The target was the addiction module antitoxin RelB from the Parcubacteria group, or possibly one domain of it.

Target sequence: MALSEFATEYSPIVVTRDIPALDTFWRKAVRSAIKEKLMTQPDVFGSPLRQSLKGFWKLRVGDYRVVYKTRGRKVTIFAILHRERIYQEMQKRMIV

Starting nanobody, numbered sequentially along the chain: QVQLQESGGGLVQPGGSLRLSCAASGSISDQSTMGWYRQVPGKERELVATITDGGMTNFADSARGRFTISRGNAKNTVYLQMNNLKPEDTAVYYCWSLADPWDGSATWGQGTQVTVSS

Computed backbone of the complex, before any changes:
């Protein structure tokens, strides 16, 4: 196995709320994008977020965004949300 | 595959404490997320607390600050420490685990009754 492969970890809210809310099509699309892009080159395929979300990154998958951070060889997923909901929902999740 | 067994429920006075335990057994597969839901008769199950394999936690607003959740290092065990219990905490508490967040299949325990009453 190549050392460039990253492991993924999902925050509890993503597990209990975000993934279950995706329909079948988007669940498959987002899962594939995470595997192909974030588990391989998270710093190439994603873009850094700014302002109040500095330190987080986003990956675009259609109208959805995967919000994440990378530390070492681990990519932690903090949100999988429609692009219109990212800012407001991440603010809520960061407070609590 | 995986079976969950809760313990630690019971009757306690307001302000008291209980510690719930949940042991996973069966086929050995690491559980990526484990936690607790609770259900009051006539209402839907609600999240209480969750913990990932890496130690990230999430709590319902009603539990935050009063409950803690932990996971045993060498065991597929999760603990819920409940302090300052209130009558509103009376419910059946269910252990819950999910090995793969993408397949949607969760495993539930049988539930353990927690009753907070004077």
């Amino acid at each position: 196995m190549a050392l460039s492969e990253f492991a993924t970890e999902y925050s509890p809210i993503v597990v209990t709320r975000d993934i279950p809310a995706l329909d079948t099509f988007w669940r498959k699309a987002v899962r594939s994008a995470i595997k192909e892009k974030l588990m391989t080159q998270p710093d190439v395929f994603g873009s850094p977020l700014r302002q109040s979300l500095k330190g987080f990154w986003k990956l675009r998958v259609g109208d959805y965004r995967v919000v994440y951070k990378t530390r070492g060889r681990k990519v932690t997923i903090f949100a999988i949300l429609h692009r219109e909901r990212i800012y407001q929902e991440m603010q809520k999740r960061m407070i609590v | 595959q995986v079976q969950l067994q809760e313990s630690g429920g019971g009757l306690v006075q307001p302000g008291g404490s209980l510690r719930l335990s949940c042991a996973a057994s069966g086929s050995i597969s690491d559980q990526s997320t484990m936690g607790w839901y609770r259900q009051v008769p006539g209402k839907e199950r609600e999240l209480v607390a969750t913990i990932t394999d890496g130690g990230m936690t999430n709590f319902a607003d009603s539990a935050r600050g009063r409950f803690t959740i932990s996971r045993g290092n060498a065991k597929n065990t999760v603990y819920l420490q409940m302090n300052n219990l209130k009558p509103e905490d009376t419910a059946v508490y269910y252990c819950w685990s999910l090995a793969d967040p993408w397949d949607g299949s969760a495993t539930w325990g049988q539930g353990t009754q927690v009753t907070v009453s004077s």

All structures and binding outcomes described here were predicted by computation, and none was measured.

In the D53S+G104L+S105D mutant, the predicted interaction with the target was strengthened. Binder G104, in CDR3, had made no stable contact, whereas leucine packed against target P20 and R27. Positions 53 and 105 lacked a steady contact both before and after. The added nonpolar packing was the likeliest source of the gain, although no edit was tested alone. This mutant became the running best.

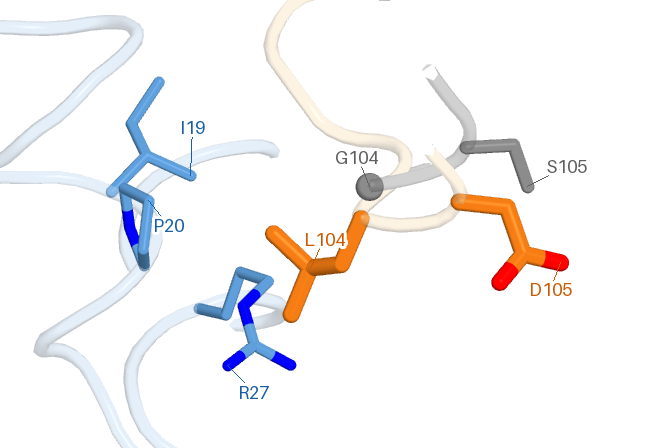
G104L and S105D near target I19, P20 and R27, with old side chains in gray, new ones in orange and target residues in blue. The close-ups each come from a single predicted structure, whose polar contacts are dashed; some don't hold up in repeat predictions, and the text doesn't count them.

With T52I+L98F+P101N, the binder was predicted to grip the target far worse. In the running best, CDR2 residue T52 rested on target P12, while in CDR3, L98 grazed target V15 and P101 lay against target Y10. The mutant could not be placed reliably on the target, so the loss could not be traced to any one edit.

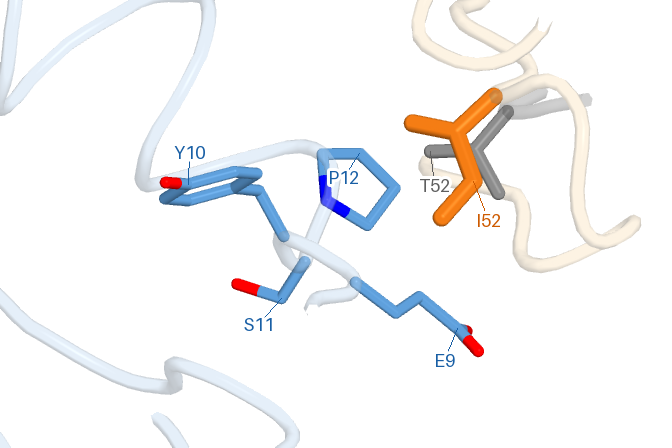
T52I beside target E9, Y10, S11 and P12.

Predicted binding with T52L alone worsened sharply, again without a dependable pose. This single edit showed how sensitive the binder position facing target P12 was. Leucine is longer than threonine and lacks its hydroxyl, so either crowding or the loss of polarity could have been responsible.

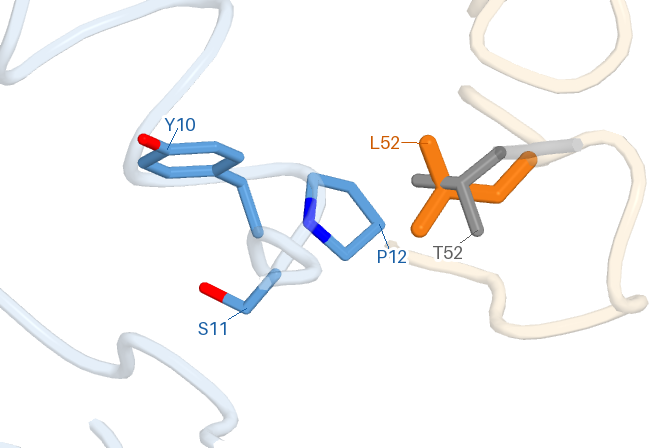
T52L beside target Y10, S11 and P12.

Relative to the running best, I28L did not appreciably alter the predicted association. Neither isoleucine nor leucine at this CDR1 position made lasting contact with the target, consistent with a conservative exchange outside the interface. The edit was not retained.

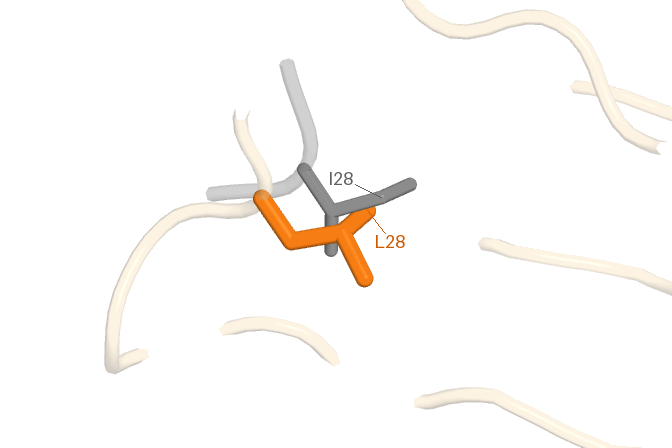
I28L, with no target residue close enough to be drawn.

The T33V mutant was predicted to be roughly on par with the running best. Valine, similar to threonine in shape, kept this CDR1 position packed against target V15, suggesting that the hydroxyl was dispensable. Binder L47 gained a contact with target T16 and binder T50 with target P12, while framework residue R64 lost its contact with target V96. The running best was unchanged.

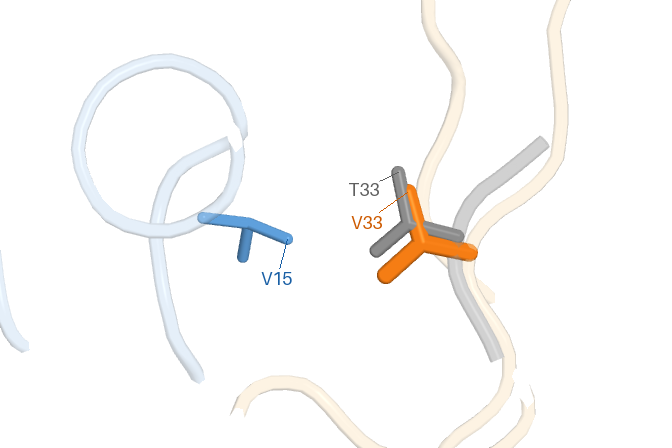
T33V against target V15.

In the T52S+P101G+L104Y mutant, the modelled interaction was greatly weakened. Binder S52 stayed on target P12 and hydrogen-bonded to target E9, as did the backbone of binder G54, while Y104 hydrogen-bonded to target R27. However, G101 no longer packed on target Y10, and both Y104 and binder N58 lost a proline contact, with target P20 and P12 respectively. The new hydrogen bonds apparently did not compensate for the lost packing, and removing the binder's proline may also have loosened CDR3.

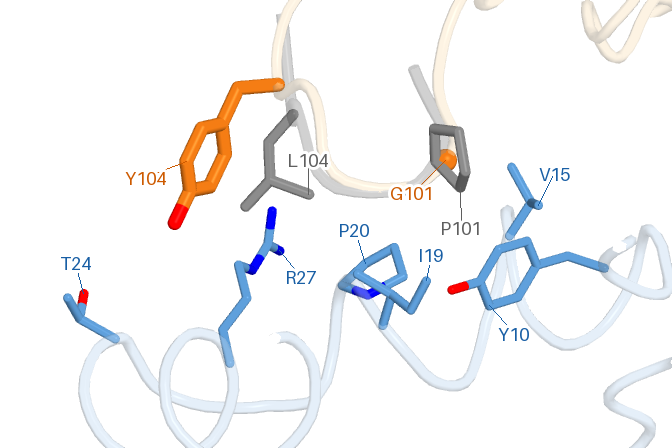
L104Y and P101G near target Y10, V15, I19, P20 and R27.

With T57E+P101F, the binder's predicted grip was much poorer, and no credible pose emerged. Binder T57 had only brushed target P12, whereas P101 had packed on target Y10. Phenylalanine might have been too large for that site or unable to hold the loop as proline did, but the added charge in CDR2 could also have contributed.

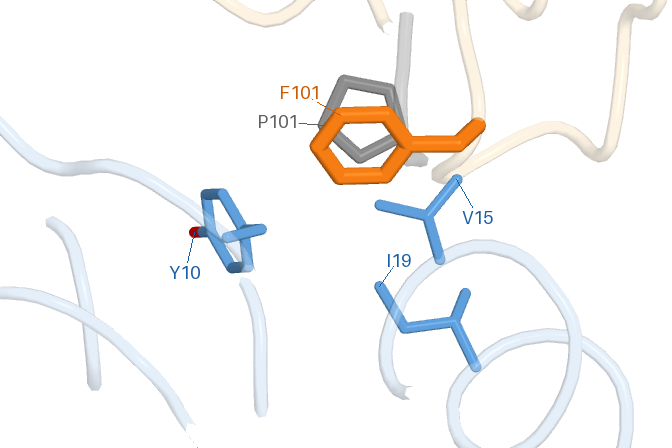
P101F near target Y10, V15 and I19.

Computed binding with W102E+L104K deteriorated severely, leaving the pose uncertain. Binder W102 had made the most extensive contacts in the interface, hydrogen-bonding to target Y10 and packing against it as well as I19, R27, V30, R31, I34 and I80. Glutamate would be expected to fill this largely hydrophobic pocket poorly. Lysine at position 104 would also have put a positive charge beside target R27, where leucine had packed.

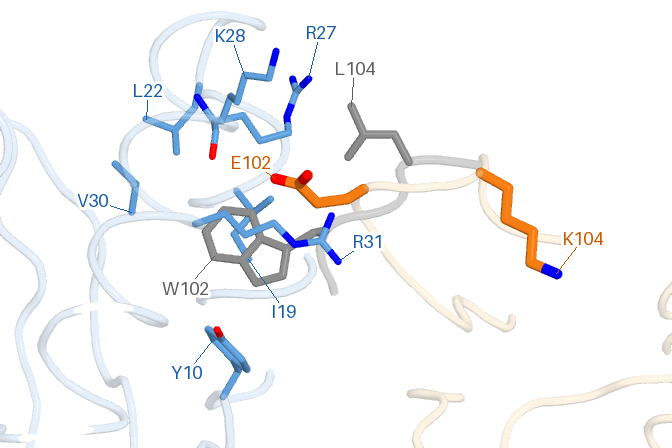
W102E and L104K, laid onto the earlier design's pose, near target Y10, I19, R27, V30 and R31.

Relative to the running best, T33V+A106K strengthened the predicted association. As with T33V alone, valine packed on target V15, and binder L47 and T50 gained contacts with target T16 and P12. The salt bridge between binder D100 and target R31 disappeared. Because T33V alone had been neutral, the gain pointed to A106K, by itself or together with the valine. This CDR3 lysine made no stable target contact, so its effect remained unexplained. Both edits entered the running best.

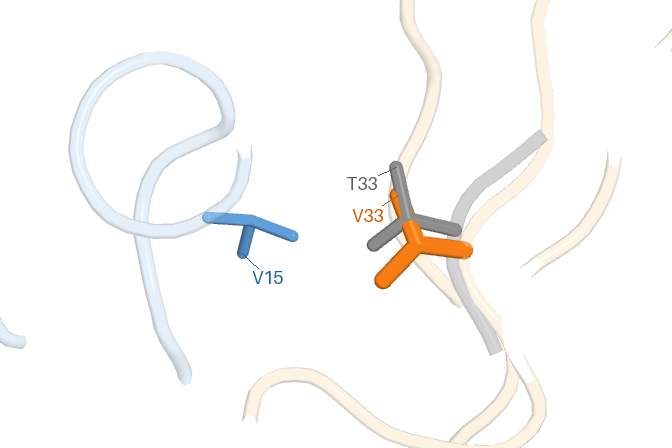
T33V facing target V15.

The T57Y+N58K+W102I mutant was predicted to be far looser than the running best. Binder I102 still reached target I19, R27 and R31 and formed a backbone hydrogen bond with R27, but it lost Y10, V30, I34 and I80. In CDR2, Y57 only skimmed target P12, and K58 kept P12 but lost I13. Binder W96 and R64 also lost their contacts, while binder T52 and G54 gained hydrogen bonds to target E9. An underfilled tryptophan pocket was a plausible cause, though not an isolated one.

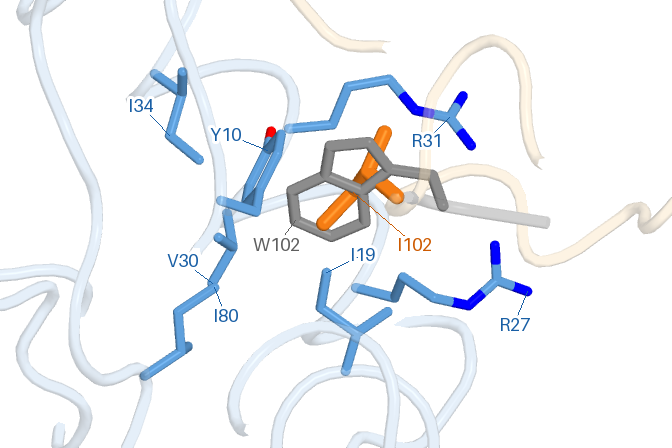
W102I among target Y10, I19, R27, V30, R31, I34 and I80.

In the N58Q+P101Q mutant, the predicted interaction was weakened. Binder Q58 preserved the contacts with target P12 and I13, and Q101 added target I19 to the Y10 and V15 contacts of the proline. The salt bridge from binder D100 returned, while binder L47 left target T16. These contacts did not clearly account for the decline, which may have reflected the loss of proline's rigidity or a polar amide against a nonpolar surface.

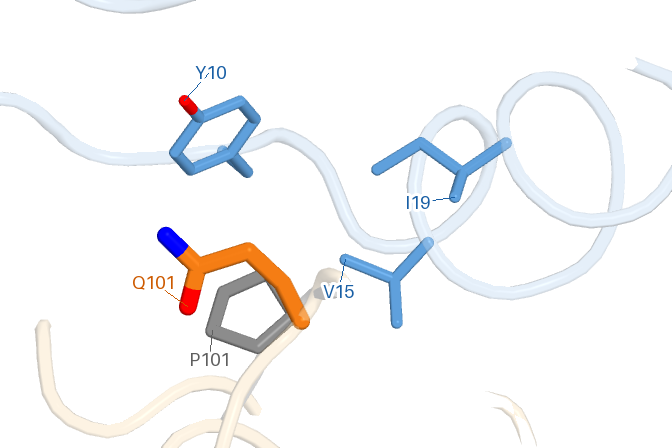
P101Q near target Y10, V15 and I19.

With T50V+T52L+L98I, the binder was expected to grip the target worse. In CDR2, V50 kept target T16 but lost P12, and L52 reached target Y10 as well as P12. Binder I98, like the leucine, hardly met target V15. Although the D100 salt bridge formed, binder M56, N58 and R64 lost target T76, I13 and V96 respectively. This suggested that the larger residue at position 52 had shifted CDR2, although the decline was smaller than with T52L alone in the earlier background.

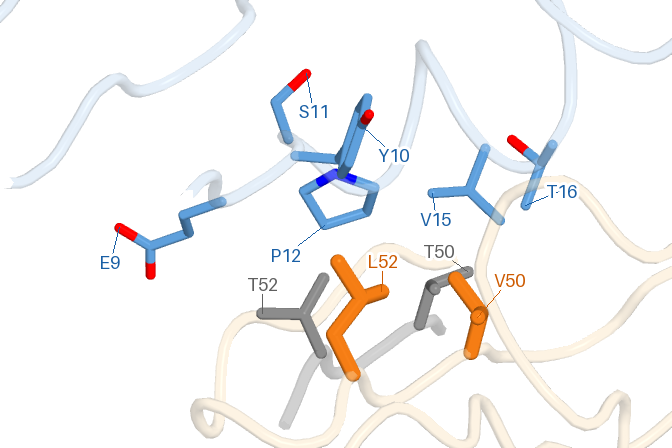
T52L and T50V near target Y10, P12, V15 and T16.

Predicted binding with W96P+L98F fell steeply, and the complex could not be modelled with confidence. Binder W96, at the base of CDR3, had packed on target T16. Proline removed that large side chain and could have distorted the strand leading into the loop. The phenylalanine, replacing a leucine at the margin of target V15, might also have played a part.

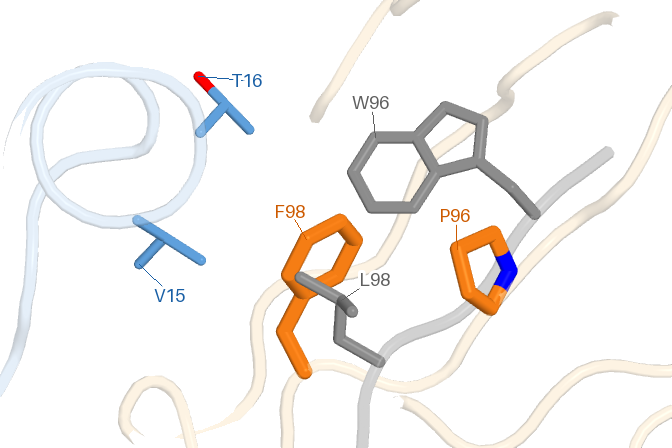
L98F and W96P near target V15 and T16.

Relative to the running best, I28L+N58D+D105S left the computed association essentially unchanged. Aspartate, nearly identical to asparagine in shape, maintained the packing of binder position 58 on target P12 and I13. Positions 28 and 105 had no persistent target contact in either form. The return to serine suggested that D105 had contributed little to the earlier gain. None of these edits was kept.

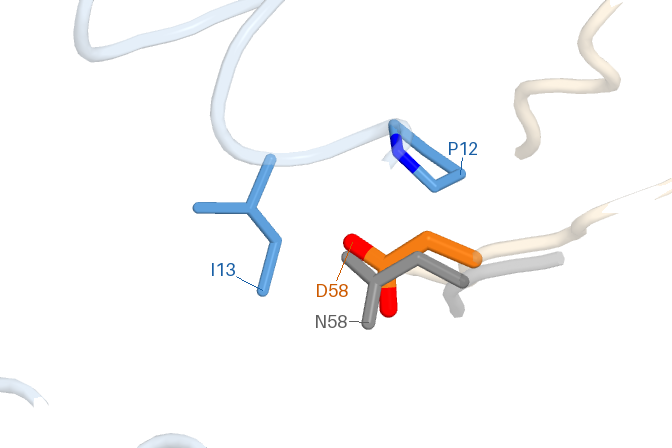
N58D beside target P12 and I13.

The Q31Y+V33A+T57G mutant was predicted to be looser than the running best. In CDR1, Y31 lost the glutamine's slight contact with target T8, and A33 scarcely reached target V15, on which valine had packed. Binder G57 remained marginal to target P12, binder M56 lost target T76, and the D100 salt bridge reappeared. Alanine may have been too small to cover V15, although the other edits could not be excluded.

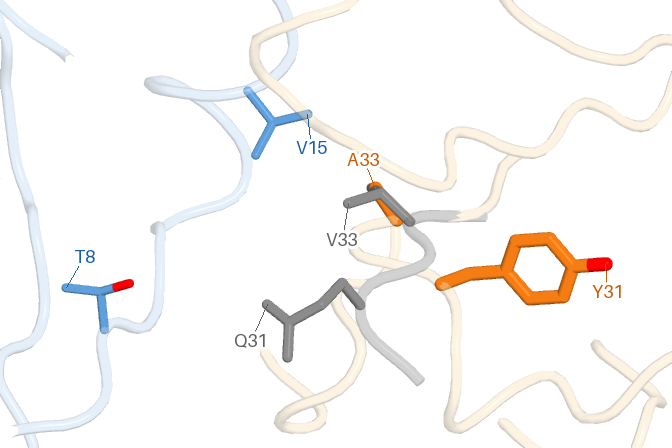
V33A and Q31Y near target T8 and V15.

In the M56W+W96Y+L98N mutant, the modelled interaction was much weaker. Binder W56, in CDR2, kept target S11, P12 and T76 and exchanged E9 for Y10 and F78. Binder N98 packed on target V15, binder Q31 hydrogen-bonded to the backbone of target T8, and D100 again paired with target R31. Against these gains, binder Y96 made only glancing contact with target T16, and binder L47, T50 and R64 lost T16, P12 and V96 respectively. The binder appeared to have traded its seat along the target helix for less useful contacts.

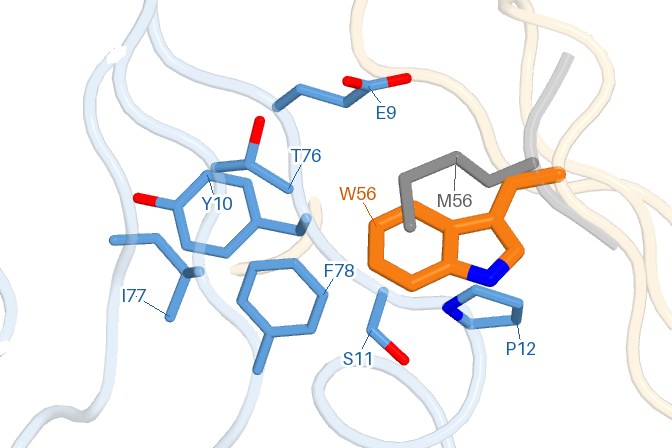
M56W near target E9, Y10, S11, P12, T76 and F78.

With D100G, the binder was predicted to grip the target better. In the running best, this CDR3 aspartate only grazed target R31, and the glycine made no steady contact. Binder P101 also lost its contact with target V15, so the contacts did not explain the improvement. Glycine might have relieved strain in the loop or removed a poorly paired charge. The edit was carried into the running best.

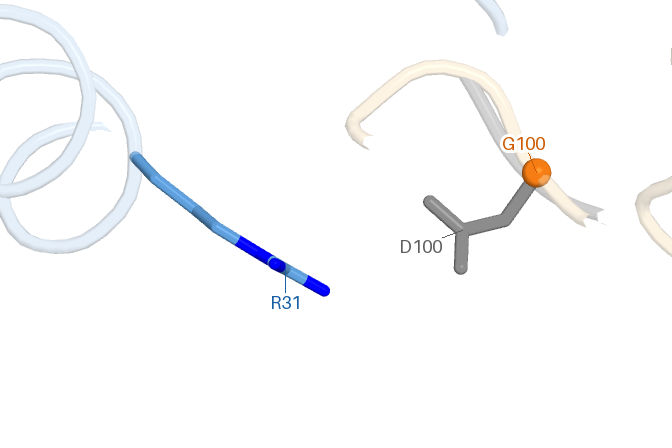
D100G near target R31.

Predicted binding with N58D held at about the same level. Binder position 58 again packed on target P12 and I13, suggesting that this site accepted an amide or a carboxylate of the same size. The asparagine was retained.

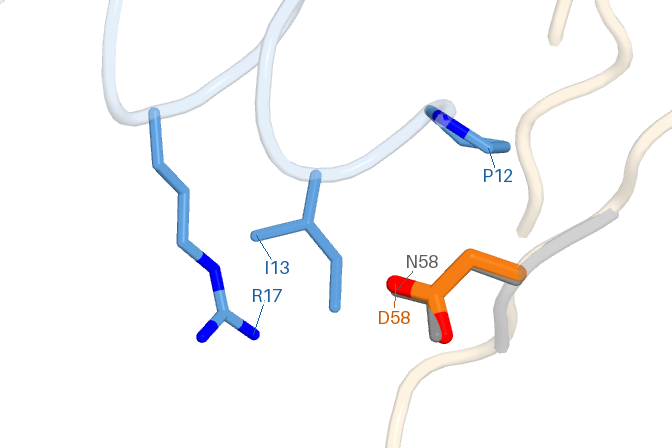
N58D near target P12, I13 and R17.

Relative to the running best, T50I+T52L greatly weakened the predicted association. Binder I50 kept target P12 but lost T16, while L52 spread across target Y10, P12 and V15. Binder N58 lost target I13, and binder W96 lost target T16. As in the other posed mutant carrying T52L, broader contact at position 52 came with losses nearby, suggesting that the added bulk disturbed the fit around P12.

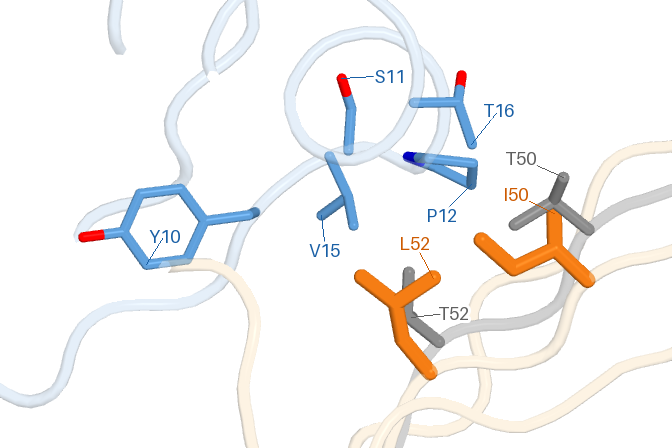
T52L and T50I near target Y10, P12, V15 and T16.

The best design overall was therefore the D100G mutant, which carried T33V+D53S+D100G+G104L+S105D+A106K relative to the start. It was predicted to bind far better than the starting nanobody, with a confidently modelled interface.

Final sequence: QVQLQESGGGLVQPGGSLRLSCAASGSISDQSVMGWYRQVPGKERELVATITSGGMTNFADSARGRFTISRGNAKNTVYLQMNNLKPEDTAVYYCWSLAGPWDLDKTWGQGTQVTVSS

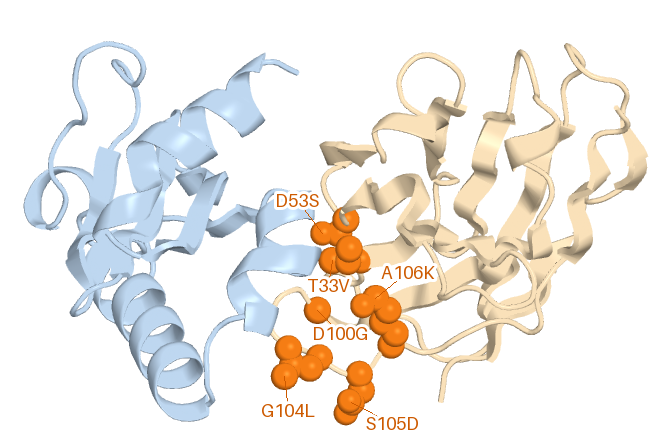
The whole final complex, with the target in pale blue, the binder in pale orange and side chains that differ from the start as orange spheres.

Taken together, the predictions favored close packing on two adjoining target surfaces. The first was the pocket formed by Y10, I19, R27, V30, R31, I34 and I80, which suited the large aromatic ring and hydrogen bond of binder W102. Beside it, they favored a compact, rigid proline at binder position 101 against target Y10, and a leucine at 104 against target P20 and R27. Every mutant that replaced P101 or W102 fared worse, although each also carried other edits.

The second surface ran from target P12 to T16. Here the predictions favored small threonines at binder positions 50 and 52, valine or threonine at 33 against target V15, and asparagine or aspartate at 58 against target P12 and I13. Binder W96 and L47 covered target T16, the flexible M56 spanned target E9, S11, P12 and T76, and binder R64 met target V96 at the edge. Glycine at binder position 100 and lysine at 106, the latter alongside V33, were also favored despite making no steady contact.

The predictions disfavored added bulk at binder position 52, smaller or charged replacements for W102, and the loss of P101 or W96. They gave no support to trading packing for polar contacts, since new hydrogen bonds to target E9 arose only in poorer mutants and the salt bridge to target R31 was dispensable.